The target is a NUDIX hydrolase from Eubacteriales: MVEFKLYDVLVKETNLCFVDIVARYEENWVLCRVKERENWECPGGHIEAGETAYEAAKRELWEETGACEFILKPVGFYGVKGNDGLLQSDMEIYGQIYYAEIKKLGTLPEFEVEEIQLFAELPDNWTYPYAHPLFCSLTENLYVKARKILDLE

The starting design is a 65-residue minibinder: MKEFEGKKLRIRYREDGEVTAVDVPVMDLVKTLMRYLGPDTPIELQLVPVELPEPGPALVVRVYN

The site includes the target's N-terminal strand, the strand carrying K73 to F77, the helical surface from P133 to L142, and the loops around D124 and Y130. The binder's fourth strand pairs with the target's N-terminal strand, while its helix lies against the target's helical surface and nearby loops. All structures and binding effects here are inferred by computation, not observed. Each round applies swaps to the running best, initially the starting design.

L33->F/P55->Q is predicted to destabilize the complex and is dropped. The binder's helix residue 33 still meets target Y130 and L134, and residue 55 only grazes the target. Binder R35 loses its salt bridge to target D124, and binder R12 its hydrogen bond to the target's D8 backbone. Either swap could be responsible.

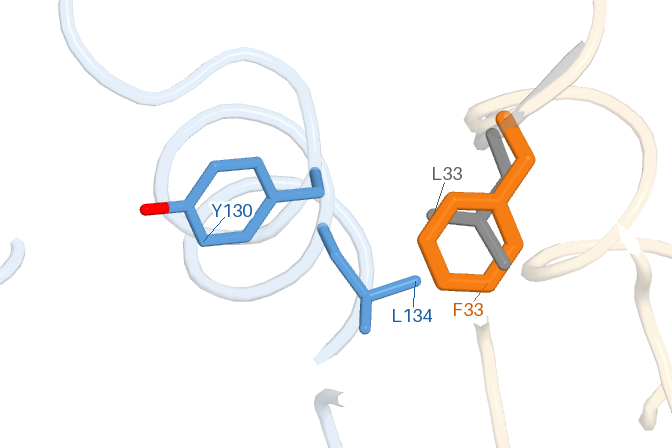
L33->F beside target Y130 and L134, with the old side chain gray, the new one orange and target residues blue. In every panel, a dashed line is a polar contact in that particular model; only those that persist from model to model count as bonds in the text.

Y13->F/P57->K is predicted to bind far more tightly and becomes the running best. Without its hydroxyl, the binder's first-strand ring keeps target P74 and V75 and also reaches L142, all nonpolar partners. In the fourth strand, K57 adds a backbone hydrogen bond to target D8, plausibly because lysine has the amide hydrogen that proline lacks. Their separate contributions are unknown.

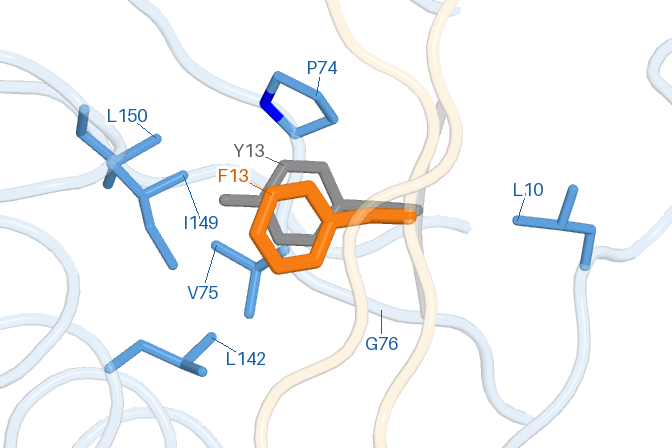
Y13->F near target P74, V75 and L142.

With V24->D/G56->N/K57->E, predicted affinity is far lower, and the swaps are discarded. The model cannot place this binder reliably, so only the old contacts offer clues. Aspartate replaces a second-strand valine that rested on target L138 and N141, and glutamate brings negative charge near target D8. Both could be costly.

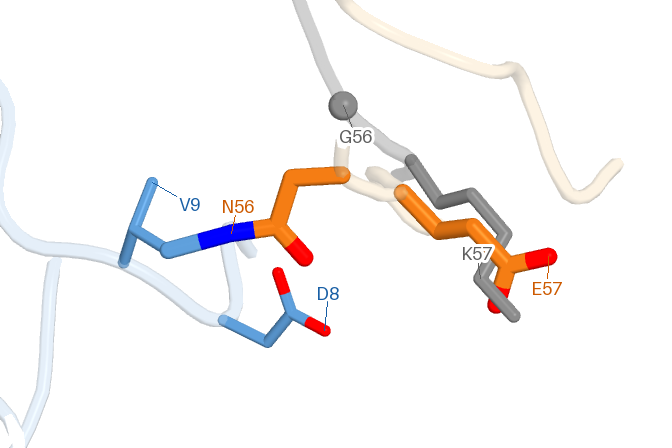
G56->N and K57->E with target D8 and V9.

D28->F/P53->S scores about level with the running best, which stays. The binder's helix residue 28 trades a hydrogen bond to target N141 for packing against S137 and N141. In a binder loop, S53 gives up target Y7, V11 and Y94 but hydrogen-bonds to the L10 backbone, while binder L52 moves onto target Y7 and V9. Gains and losses may cancel.

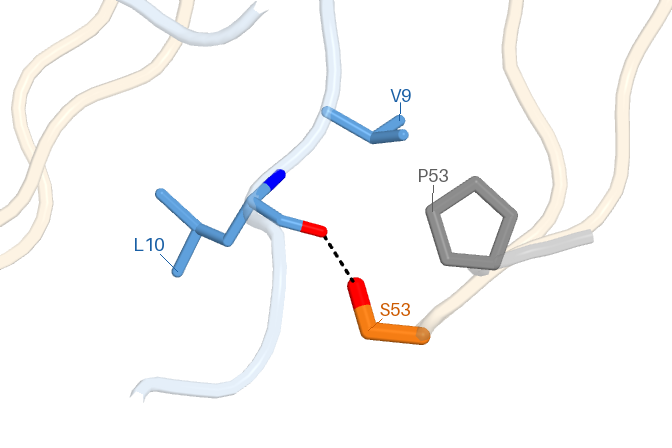
P53->S near target V9 and L10, with the old binder overlaid on the new pose.

L37->Y/R62->Y leaves predicted affinity essentially unchanged and is not kept. Binder Y37 retains target P129 and Y130 and adds a hydrogen bond to the Y130 backbone. In the fourth strand, Y62 lies against target M1 and E3 but cannot make arginine's salt bridge to E3.

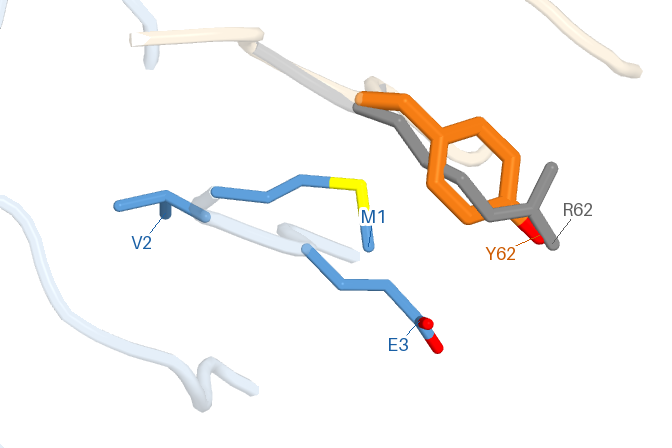
R62->Y beside target M1, V2 and E3.

L9->E/L29->I scores far below the running best and is rejected. The binder's first-strand L9 touched target L6 and D8, whereas glutamate finds no lasting partner, and the binder shifts. Its helix residue 29 still meets target L134 and L138. A carboxylate beside a leucine and an aspartate is the likelier culprit, though isoleucine's branching could also matter.

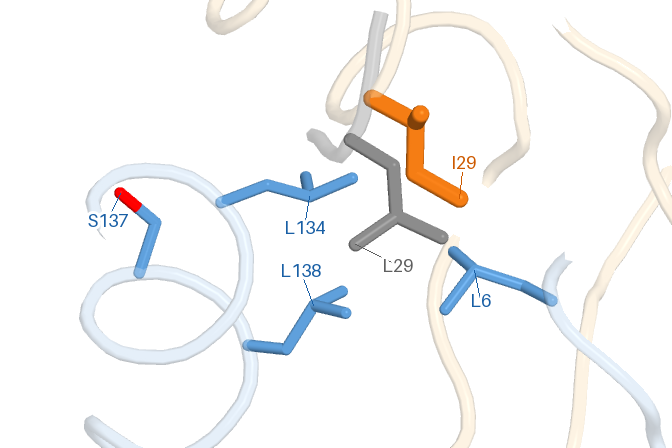
L29->I near target L6, L134 and L138.

D28->M/L37->H makes little predicted difference, so the running best stands. Like phenylalanine earlier, binder M28 lies against target S137 and N141, and H37 keeps target P129 and Y130. Both helix positions appear tolerant.

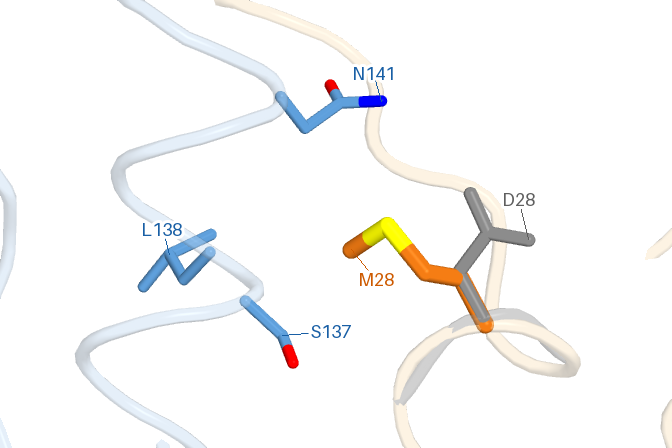
D28->M beside target S137, L138 and N141.

D28->Q/L29->Y/L59->N is far less likely to bind, by the model, and is set aside. No reliable placement emerges. Tyrosine may be too bulky where binder L29 met target L134 and L138. Asparagine, a poor strand former, may disturb the backbone pairing of binder residue 59 with target L6. Position 28 has accepted other swaps, making it a weaker suspect.

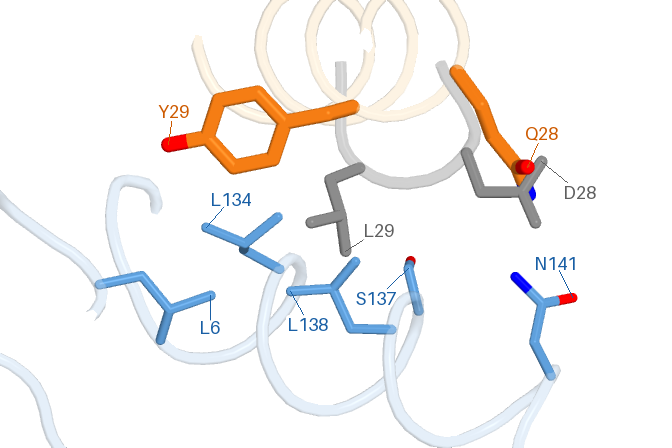
D28->Q and L29->Y with target L134, L138 and N141.

R14->K/Y36->F scores much the same as the running best and is not adopted. The binder's residue 14 stays positive and only brushes target L10 and P74. Its helix residue 36 keeps target L122, D124, W126 and P133, suggesting that the ring does the work and the hydroxyl is dispensable.

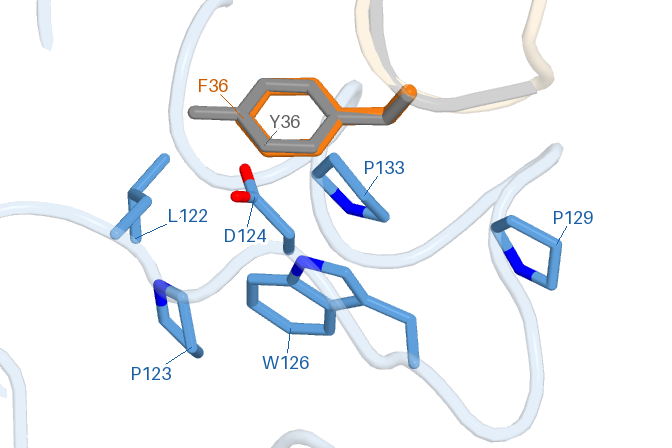
Y36->F among target L122, D124, W126 and P133.

I11->T/K57->Y is predicted to bind more weakly and is dropped. Binder I11 rested on target L138, which the smaller, more polar threonine scarcely reaches, and binder F13 loses target L142. Y57 preserves the backbone hydrogen bonds to target D8. The contacts point toward lost hydrophobic packing, although removing lysine's charge may contribute.

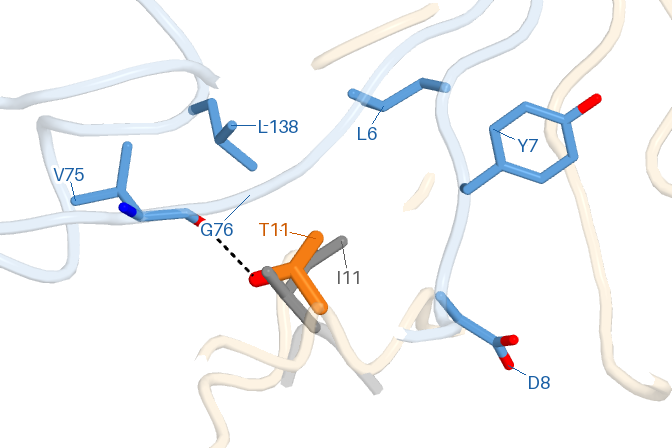
I11->T near target L6, V75 and L138.

For E15->K/G56->R, predicted affinity is far lower, and the running best stays. The binder's first-strand E15 formed a salt bridge with target K73; lysine, which K73 would be expected to repel, meets target I149 instead. R56 lies against target D8, while binder R12 loses its salt bridge there. Both charge reversal and crowding at the former glycine are plausible causes.

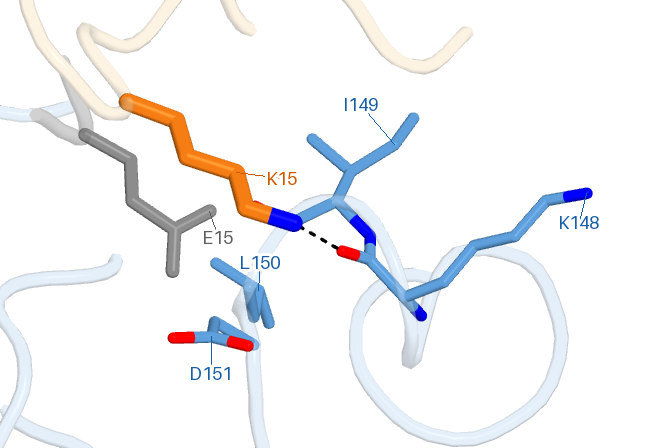
E15->K near target K148, I149 and L150, with the old binder overlaid on the new pose.

R10->N/D16->N/T32->V scores above the running best and replaces it. Binder N10 makes a backbone hydrogen bond to target D8, which arginine only grazed. Loop residue 16 has no lasting target contact in either form. In the helix, V32 keeps target P133 and S137 without threonine's hydrogen bond to S137, so a nonpolar group seems acceptable there. Binder L52 also takes over from P53 against target Y7. No single swap can be credited.

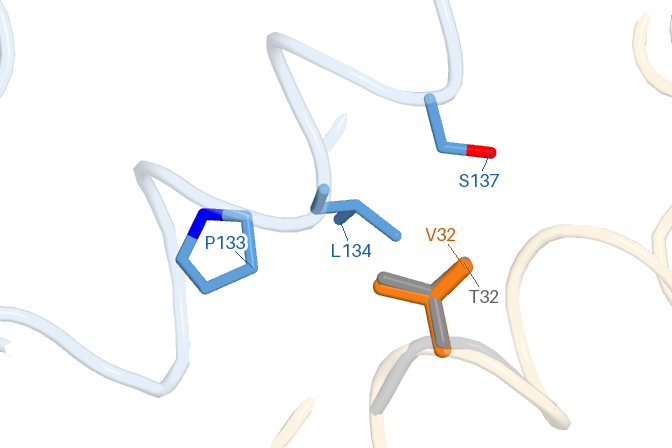
T32->V beside target P133, L134 and S137.

E44->S/V50->D is predicted to destabilize the complex greatly and is discarded. Both sit in the binder's third strand, where residue 44 makes no lasting target contact. D50 gains a salt bridge to target K5 and still touches Y7, but binder L52 loses target V9. The contacts explain little of so large a drop; burying a charge or weakening the binder's strand might.

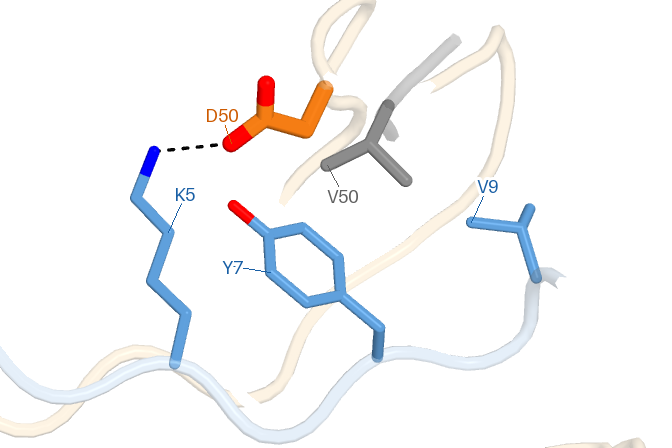
V50->D beside target K5, Y7 and V9.

V24->A/L52->I/A58->K scores far below the running best and is not kept. Binder A24 hardly reaches target L138, and I52 loses leucine's contacts with target Y7, V9 and Y94. In the fourth strand, K58 sits close to the like-charged target K5. Binder R12 also loses its bonds to target D8. Lost packing and repulsion may both count.

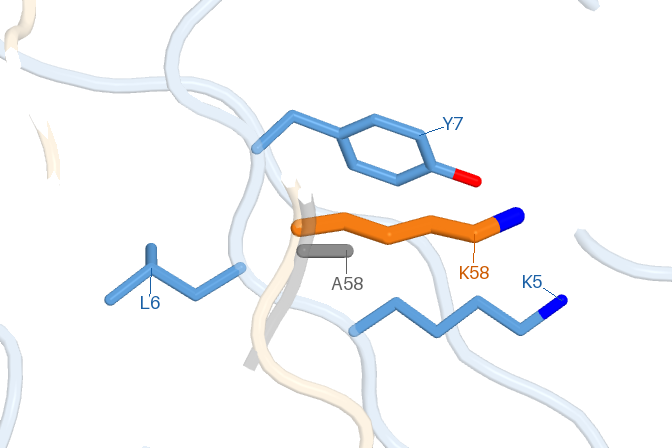
A58->K beside target K5, L6 and Y7.

I11->R/R12->N is predicted to bind far more weakly and is rejected. Binder I11 touched target D8 and L138, while R12 held D8 through hydrogen bonds and a salt bridge. Neither replacement keeps a stable contact, and the binder shifts. Having arginine one position earlier does not compensate, probably because neighboring strand side chains point in opposite directions.

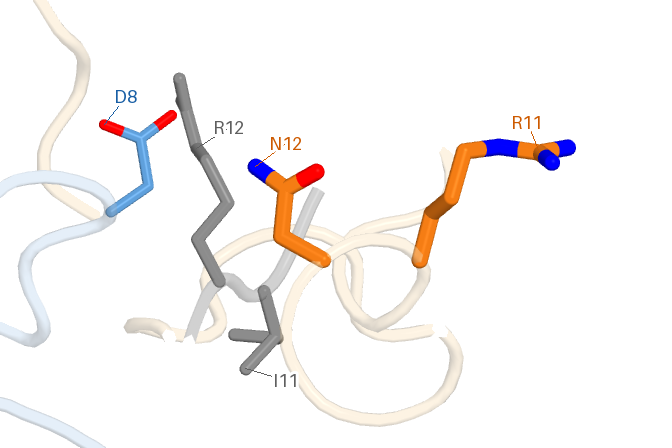
I11->R and R12->N near target D8, with the old binder overlaid on the new pose.

P55->A/V60->L scores about level with the running best, which is retained. Binder residue 55 still only skims target V9, and L60 lies against target E3 and K5 as valine did. The larger side chain finds no new partner.

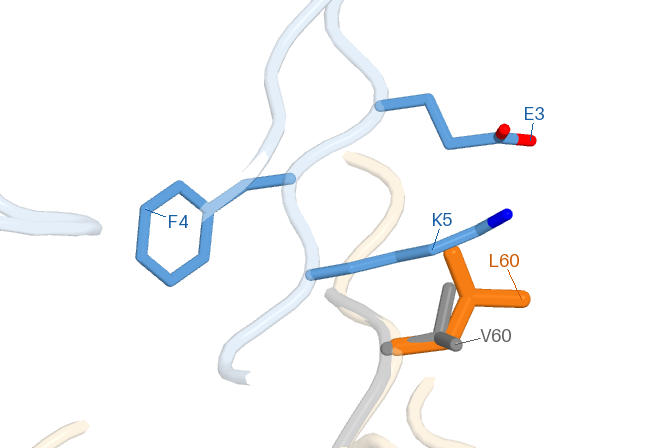
V60->L beside target E3, F4 and K5.

The best design overall carries R10->N/Y13->F/D16->N/T32->V/P57->K. It scores far above the starting design, and its interface is modelled with confidence: MKEFEGKKLNIRFRENGEVTAVDVPVMDLVKVLMRYLGPDTPIELQLVPVELPEPGKALVVRVYN

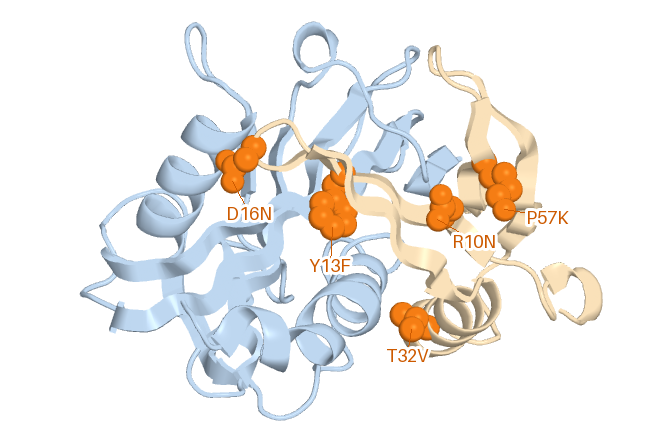
The final complex, with the target pale blue, the binder pale orange and side chains that differ from the start as orange spheres.

The predictions favor a binder whose residues 57, 59, 61 and 63 pair through their backbones with target D8, L6, F4 and V2, preferably without proline at 57. Around target D8, they favor binder N10, R12 and K57, with binder E15 facing target K73. They also favor hydrophobic binder side chains: L9 on target L6, I11 and V24 on L138, F13 on P74 and V75, L29 and L33 on L134, V32 on P133, and V50 and L52 on Y7. An aromatic ring suits binder position 36, against target W126 and P133, while positions 28, 37 and 60 allow some variety.

The predictions disfavor designs that shrink or charge those hydrophobic residues, replace binder R12 or G56, or put like charges near target K5, D8 or K73. Since every swap came with others, these individual preferences remain inferences.